The target is a cytochrome c5 family protein from Spongiibacter, or possibly one domain of it: MKIWPIPVGVMLLWCAPFVGAETGKSGEEVYQAICQACHASGVGNAPVMGDPVAWSSRAEAGMEALYDHAINGLSDKGVMPPMGMCMQCSEEEVKAAVDYILEQSR

Our starting binder is a nanobody of 119 residues: QVQLVESGGGLVQPGGSLRLSCAASGSISEILAMGWYRQAPGEQRESVASMYSSGYTEYADSVKGRFTISRDNAKNTVALQMNSLKPEDTAVYYCHAFILRDDDIREYWGQGTQVTVSS

Backbone model:
């Protein structure tokens, strides 16, 4: 009879201090679920994720401008909806999606 | 011209069920997202359930496990099955959509349908 010693270590799993945002979606999750409807192929003249020219020129206005446009939308045309159409996102989740798009568009 | 028309509201006892339906009609290139908001008297309008063109669905925490959103793409309709209804679910329920029209994305609202949960 072979006894396999499974080390039953009582490992105190470090619970990262996920305060208030423990249910938050990652930027990639938000992108794949919602933002890609426009940013994968340019629907509504959206800048395409992965196009470094399109995104570098927009990033020249600064990250706060990009976040503001994603959160509040581009109001005079309805081209970019507020919150990128995400109806259950926090502002932090929308910002994380902006960061993901920029990271993928270098 | 795009219109959203809700139906299926009414009065129901606690623990009961209702099914809301919303039909989109008019000049539509694509429905990017469709769903339901609700507003109780004296409260802000809140998102209840959404379905995106990717097939992703979202629910408010207060309705998870009780409400189910579904869509019939051939009819441009979305439905909300509401089970285990509570007095707290009493509100006007609004159909809501983001719709692509000729490369323009616009937000549309229905007129609302009353749901009342009372003994």
């Amino acid at each position: 009879m072979k006894i396999w010693p499974i080390p039953v270590g009582v490992m105190l799993l470090w619970c990262a201090p996920f305060v208030g945002a423990e249910t938050g979606k990652s930027g990639e999750e938000v992108y794949q679920a919602i933002c890609q409807a426009c940013h994968a192929s340019g629907v509504g003249n959206a800048p395409v994720m992965g196009d470094p020219v399109a995104w570098s020129s927009r990033a020249e206005a600064g990250m706060e401008a990009l976040y503001d446009h994603a959160i509040n939308g581009l109001s005079d045309k309805g081209v970019m909806p507020p919150m990128g159409m995400c109806m259950q996102c926090s502002e932090e989740e929308v910002k994380a999606a902006v960061d993901y798009i920029l990271e993928q568009s270098r | 011209q795009v219109q959203l028309v809700e139906s299926g509201g009414g009065l129901v006892q606690p623990g009961g069920s209702l099914r809301l339906s919303c039909a989109a009609s008019g000049s539509i290139s694509e429905i990017l997202a469709m769903g339901w908001y609700r507003q109780a008297p004296g409260e802000q309008r809140e998102s209840v359930a959404s379905m995106y063109s990717s097939g992703y669905t979202e629910y408010a925490d207060s309705v998870k496990g009780r409400f189910t959103i579904s869509r019939d793409n051939a009819k441009n309709t979305v439905a909300l099955q509401m089970n285990s209804l509570k007095p707290e679910d009493t509100a006007v329920y609004y159909c809501h959509a983001f719709i692509l029209r000729d490369d323009d994305i616009r937000e549309y609202w229905g007129q609302g349908t009353q749901v009342t949960v009372s003994s």

The site combines a helical stretch of the target, around Ala33 and Ile34, with loops carrying Lys25, Val43, Pro81 and the run from Met85 to Gln88. The nanobody meets it mostly through CDR2 and CDR3, with help from CDR1 and the framework. I number each chain sequentially, without an antibody scheme. Every structure and outcome here is a computer prediction, with nothing measured.

## Candidate 1: F98Y

The way I see it, F98Y is a predicted gain for binding. The binder's Phe98, in CDR3, rests against the target's Pro81, Met85 and Met87, and tyrosine touches the same residues. An aromatic face is a natural partner for proline and methionine, but both side chains have one, so the contacts don't explain the gain. We carry Tyr98 forward.

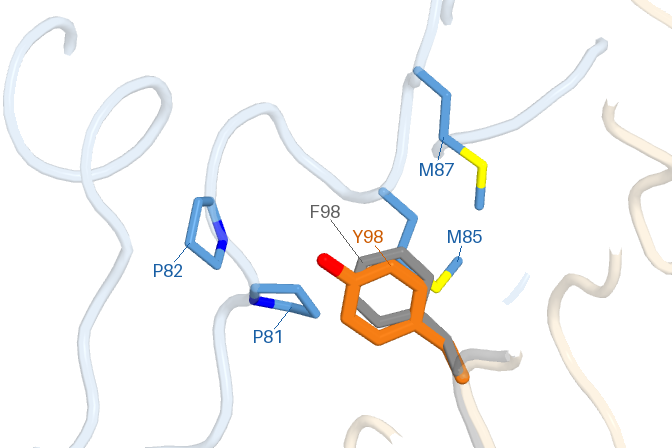
F98Y beside the target's Pro81, Pro82, Met85 and Met87, with the old side chain in gray, the new one in orange and target residues in blue. Dashes in these pictures mark polar contacts in a single prediction; the text follows the consensus of the predictions, so the two can differ.

## Candidate 2: Y52V

With Y52V, the modelled association with the target seems to deteriorate. The binder's Tyr52, in CDR2, lies against the target's Ile34 and Cys86 and hydrogen-bonds to the backbone of Met85 and Met87. Valine only grazes the target's Ala33 and Ile34, and its side chain cannot hydrogen-bond. Other contacts shift too, but I suspect the lost reach and polar tip matter most.

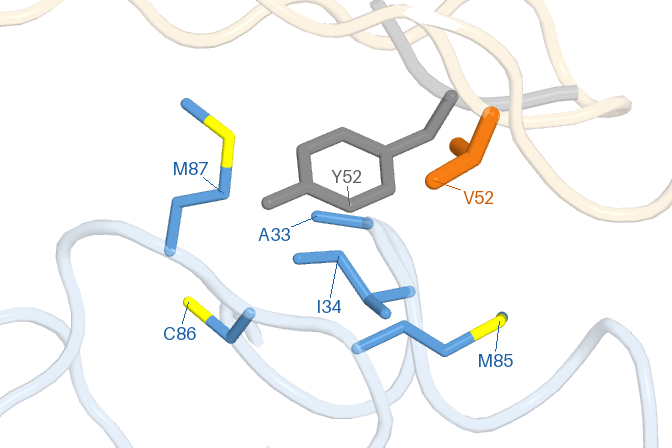
Y52V with the target's Ala33, Ile34, Met85, Cys86 and Met87.

## Candidate 3: Y52R

If Y52R is tested, it is expected to come out far behind the best design so far. Arginine reaches the target's Ile34 and Met85 and keeps the bond to the Met85 backbone, but loses the one to Met87. The binder's Ser54 and Glu58 also lose their links to the target's Ala33 and Lys25. Length and hydrogen-bond donors alone apparently cannot replace tyrosine.

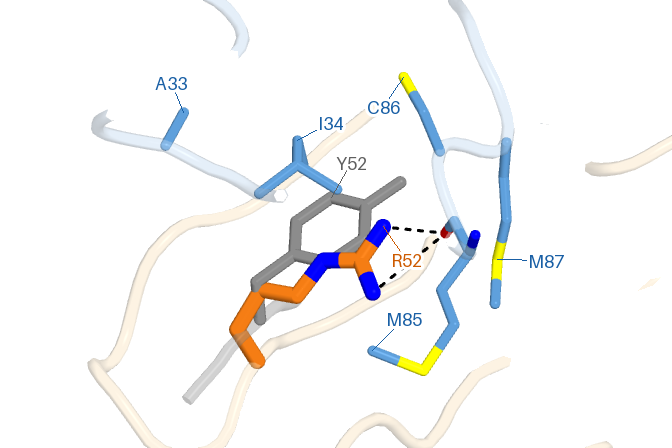
Y52R near the target's Ile34 and Met85 through Met87.

## Candidate 4: Y98I

I read Y98I as a predicted loss for binding. Isoleucine still touches the target's Met85 and Met87, but gives up Pro81. It is hydrophobic enough for methionine, yet its shorter, branched shape probably covers this patch less well than a flat ring. We keep Tyr98.

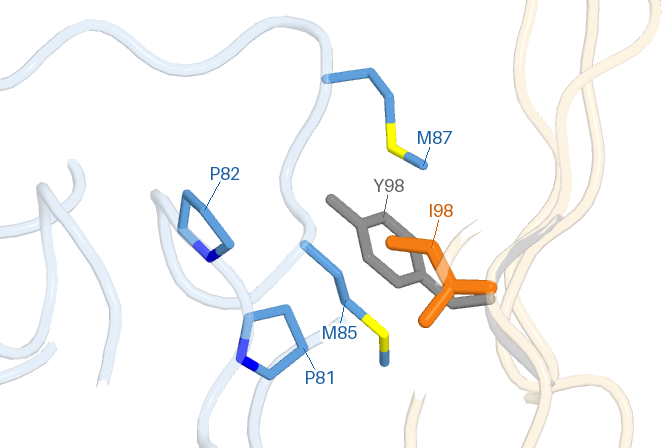
Y98I against the target's Pro81, Pro82, Met85 and Met87.

## Candidate 5: I105F

With I105F, the computed association seems to hold. The binder's Ile105, in CDR3, just brushes the target's Cys38, Val79 and Pro81. Phenylalanine settles onto Val79, Pro81 and Met85, while the binder's Tyr52 loses touch with the target's Cys86. The extra nonpolar contact brings no net benefit, so Ile105 stays.

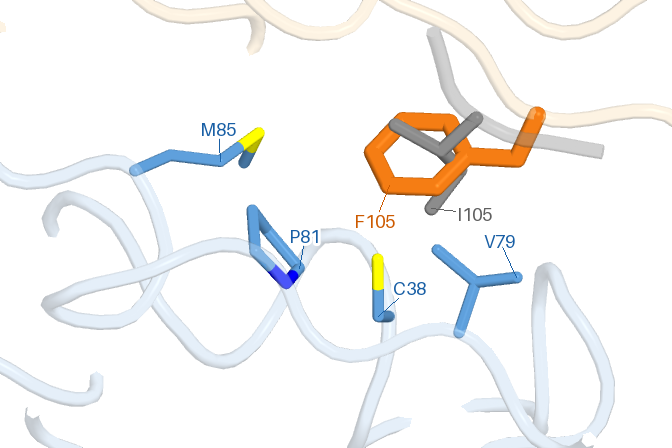
I105F with the target's Cys38, Val79, Pro81 and Met85.

## Candidate 6: Y52L+Y56S

Put Y52L+Y56S to the test, and the prediction is that it falls far behind the best design so far. The binder's Tyr56 normally covers the target's Ala33 and Ile34, so these mutations strip away both CDR2 rings that meet the helix. The variant has no reliable pose, and I can neither describe its contacts nor divide the loss between the mutations.

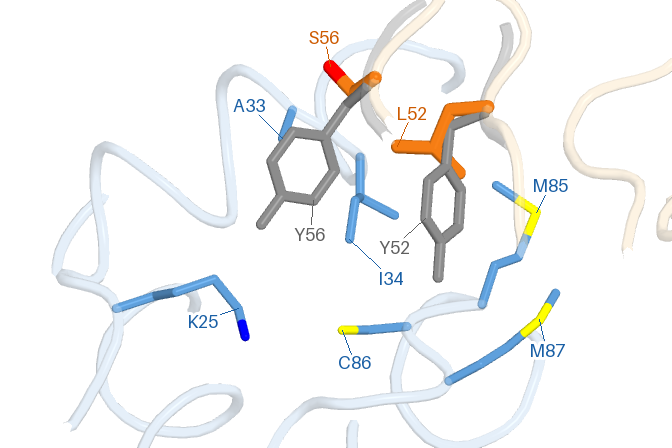
Y52L+Y56S laid onto the earlier design's pose, near the target's Ala33, Ile34 and Met85 through Met87.

## Candidate 7: Y52W

To my eye, Y52W is a large loss for predicted binding. Tryptophan lies against the target's Ile34, Met85 and Met87 and still bonds to the Met85 backbone. Like valine and arginine, though, it lacks the hydrogen bond to the Met87 backbone. I infer that tyrosine's shape and hydroxyl placement matter, although the contacts don't explain why valine suffers least.

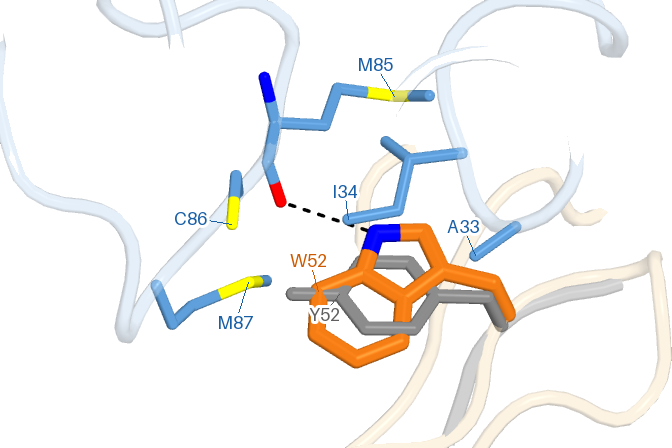
Y52W among the target's Ala33, Ile34, Met85, Cys86 and Met87.

## Candidate 8: D103P

With D103P, the association looks unchanged in the model. The binder's Asp103, in CDR3, skims the target's Gly44, and proline skims Gly44 and Asn45. Removing a charge and restricting the backbone seem to matter little at this edge. We leave Asp103 in place.

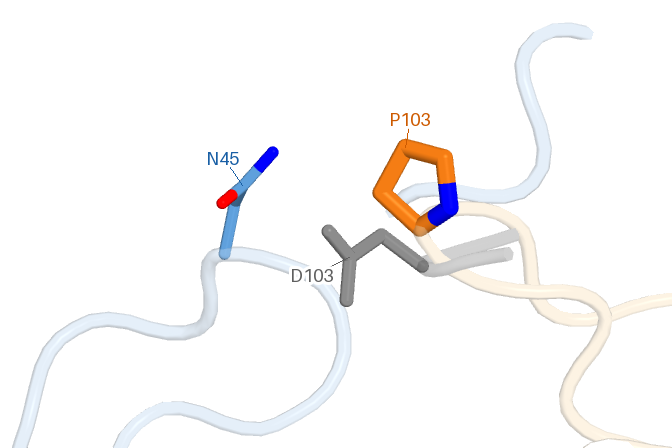
D103P next to the target's Asn45.

## Candidate 9: S54Q+E58N

If S54Q+E58N is tested, I expect it to trail the best design so far. In CDR2, the binder's Ser54 hydrogen-bonds to the backbone of the target's Ala33, whereas the longer glutamine leans on Gln36 instead. The binder's Glu58 has a salt bridge to the target's Lys25 and a hydrogen bond to the Gln88 backbone; asparagine loses both and simply rests on Gln88.

The binder's Ser50 gains a hydrogen bond to the target's Gln88, apparently without making up the difference. Either mutation could be responsible.

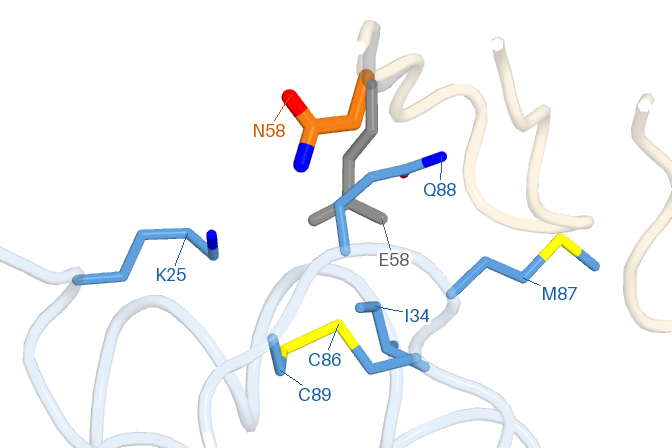
E58N with the target's Lys25, Ile34 and Cys86 through Cys89.

## Candidate 10: E58S+Y59F

The way I see it, E58S+Y59F is a non-event for predicted binding. The binder's Ser58 stays against the target's Gln88 but loses the salt bridge and the hydrogen bond. Next door, position 59 hardly reaches Gln88 with either ring. So Glu58's polar links look dispensable, which hints that S54Q caused the previous loss, though no candidate isolates it. Neither mutation is kept.

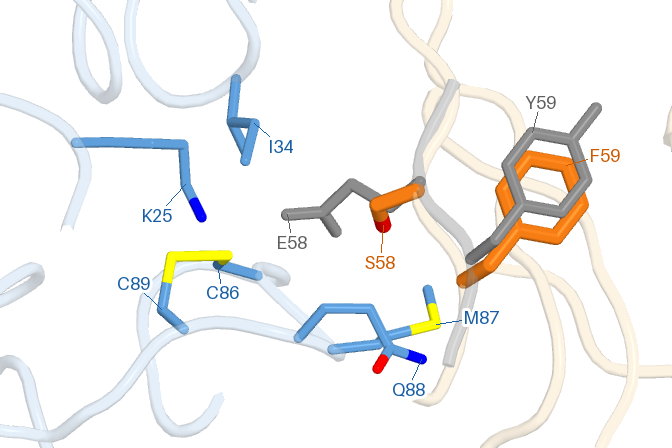
E58S+Y59F near the target's Lys25, Met87 and Gln88.

## Candidate 11: S50Y

With S50Y, the predicted association stays about where it was. The binder's Ser50, in CDR2, touches the target's Met87, and so does tyrosine, while the binder's Tyr52 slips off the target's Cys86. There seems to be room for a large side chain here, but the ring finds no new partner. Ser50 remains.

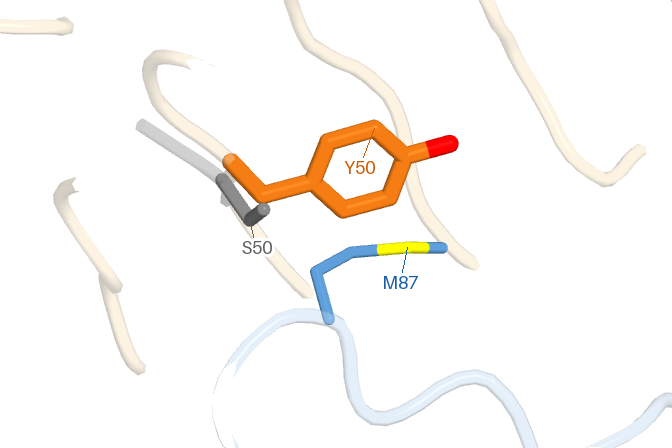
S50Y beside the target's Met87.

## Candidate 12: A33I

If the binder mutation A33I is tested, the model says it should land behind the best design so far. The binder's own Ala33, in CDR1, makes only glancing contact with the target's Met87. Isoleucine presses on both Met85 and Met87, which sounds like good hydrophobic matching, so the contacts alone don't explain the loss. Perhaps the branched side chain crowds a spot where several binder residues already meet these methionines.

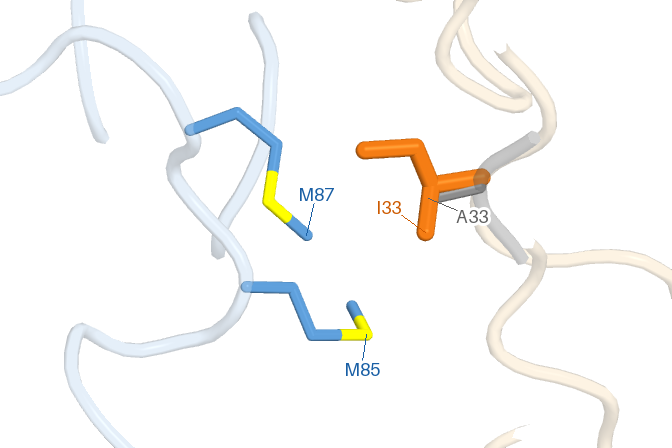
The binder's A33I mutation with the target's Met85 and Met87.

## Candidate 13: D103Y

I take D103Y to be neutral for computed binding. Tyrosine, like aspartate, only grazes the target's Gly44. With an acid, a proline and an aromatic all faring alike, this position probably sits too far out to matter much. Asp103 stays.

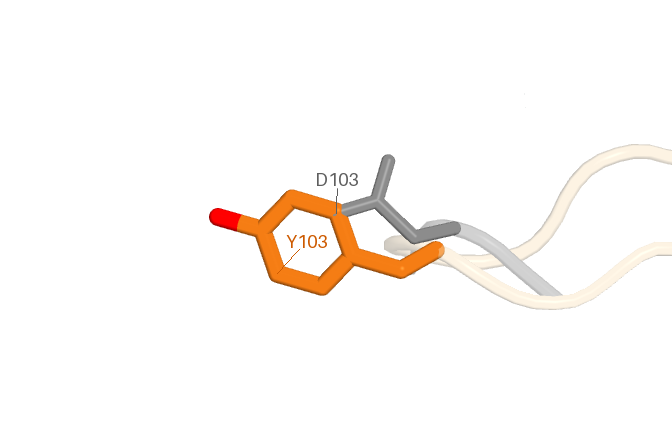
D103Y, with no target residue close enough to be drawn.

## Candidate 14: S50R+D104R

With S50R+D104R, the modelled association seems to improve. The binder's Arg50 keeps serine's contact with the target's Met87 and adds a hydrogen bond to the Met85 backbone. Arginine suits that double role, with a carbon chain to lie along methionine and a tip that donates hydrogen bonds. In CDR3, the binder's Asp104 just brushes the target's Val79, and Arg104 has no lasting contact.

Around them, the binder's Glu58 moves onto the target's Met87 and Ile105 onto Pro81, while Tyr98 leaves Met87. Arg50 is the tempting explanation, but the mutations come together and also make the binder more positive, so I can't credit either alone. We carry both forward, alongside Tyr98.

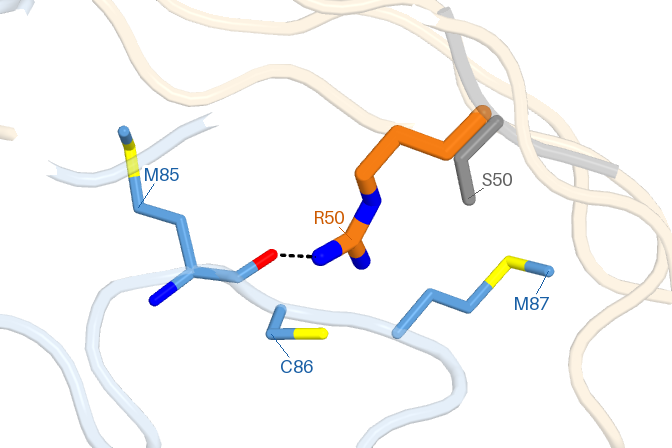
S50R with the target's Met85, Cys86 and Met87.

## Candidate 15: Y98M

If Y98M is tested, it is predicted to finish far behind the new best design so far. Methionine touches the target's Pro81 and Met85, just as tyrosine now does, so the contact partners don't account for the drop. Taken with isoleucine, this suggests that a rigid, flat ring offers something an aliphatic chain lacks.

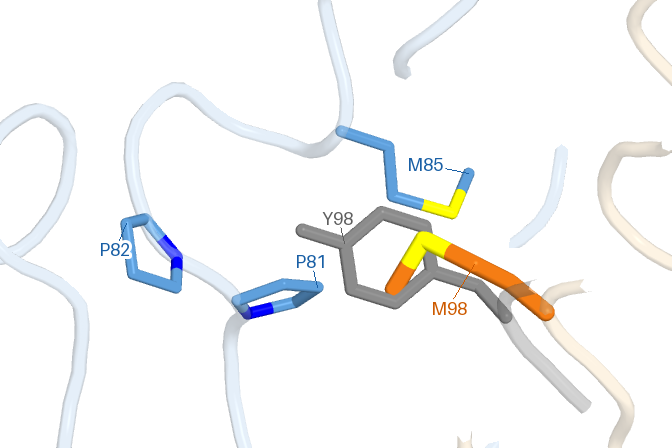
Y98M beside the target's Pro81, Pro82 and Met85.

## Candidate 16: Y56F+Y98S

As I see it, Y56F+Y98S is a heavy loss for modelled binding. The binder's Phe56 keeps the target's Ala33 and Ile34 and also meets Lys25. Ser98 keeps Met85 but no longer reaches Pro81. Given the other changes at 98, I suspect the missing ring, though Y56F is never tried alone. Both tyrosines stay.

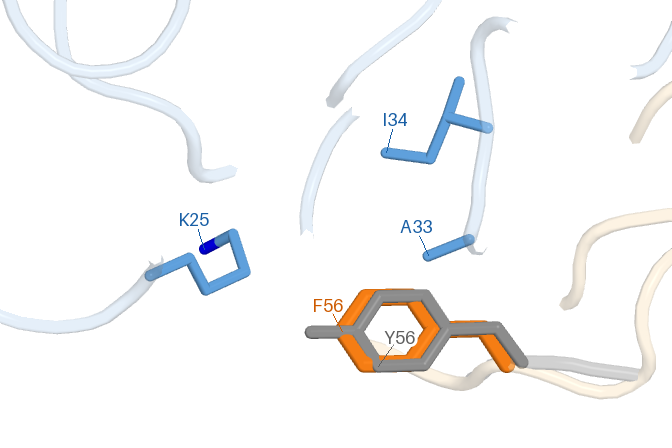
Y56F with the target's Lys25, Ala33 and Ile34.

## Candidate 17: Y59Q

With Y59Q, the predicted association seems to hold steady. At this CDR2 position, tyrosine and glutamine alike make only faint contact with the target's Met87 and Gln88. The ring presumably has little to do at the interface, and the mutation is not adopted.

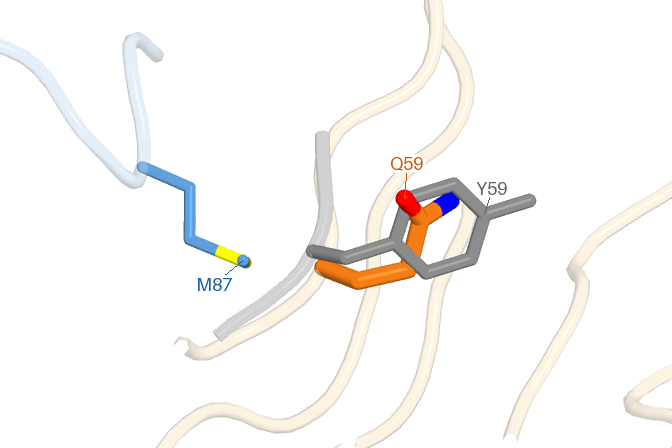
Y59Q near the target's Met87.

## What the target asks for

The best design overall is candidate 14, which carries S50R+F98Y+D104R. It is predicted to bind far better than the starting nanobody, with moderate confidence in the modelled interface.

Here is its sequence: QVQLVESGGGLVQPGGSLRLSCAASGSISEILAMGWYRQAPGEQRESVARMYSSGYTEYADSVKGRFTISRDNAKNTVALQMNSLKPEDTAVYYCHAYILRDDRIREYWGQGTQVTVSS

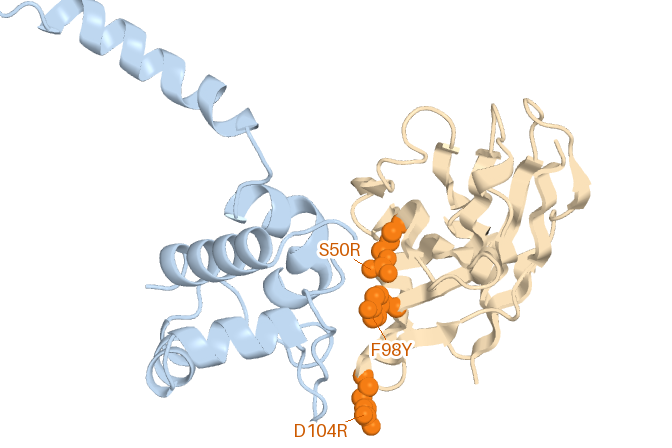
The whole final complex, with the target in pale blue, the binder in pale orange and the side chains that differ from the start as orange spheres.

So what do the predictions favor? Above all, they favor two well-placed tyrosines on the binder. Tyr52 rests on the target's Ile34 and Met85 and hydrogen-bonds to the backbone of Met85 and Met87. Tyr98 covers the target's Pro81 and Met85, where an aromatic ring appears to be needed and tyrosine beats phenylalanine. They also favor arginine at binder position 50, reaching the same target backbone, though only as tested together with Arg104.

On the target's helix, the preferred design keeps the binder's small, polar Ser54 and aromatic Tyr56, with the caution that neither is changed alone. The binder's Leu32, Leu100 and Ile105 supply nonpolar contact with the target's Met85, Val43 and Pro81, respectively. Binder positions 59 and 103 look tolerant, and a salt bridge from position 58 to the target's Lys25 seems optional; the final design does without it.

The predictions argue against replacing the binder's Tyr52, even with another aromatic, against aliphatic side chains at 98, and against enlarging its Ala33 to isoleucine. Added bulk at 50 or 105 brings nothing by itself. What this target appears to reward is rings that fit its nonpolar surface and hydrogen-bond donors that reach the backbone of its methionine loop.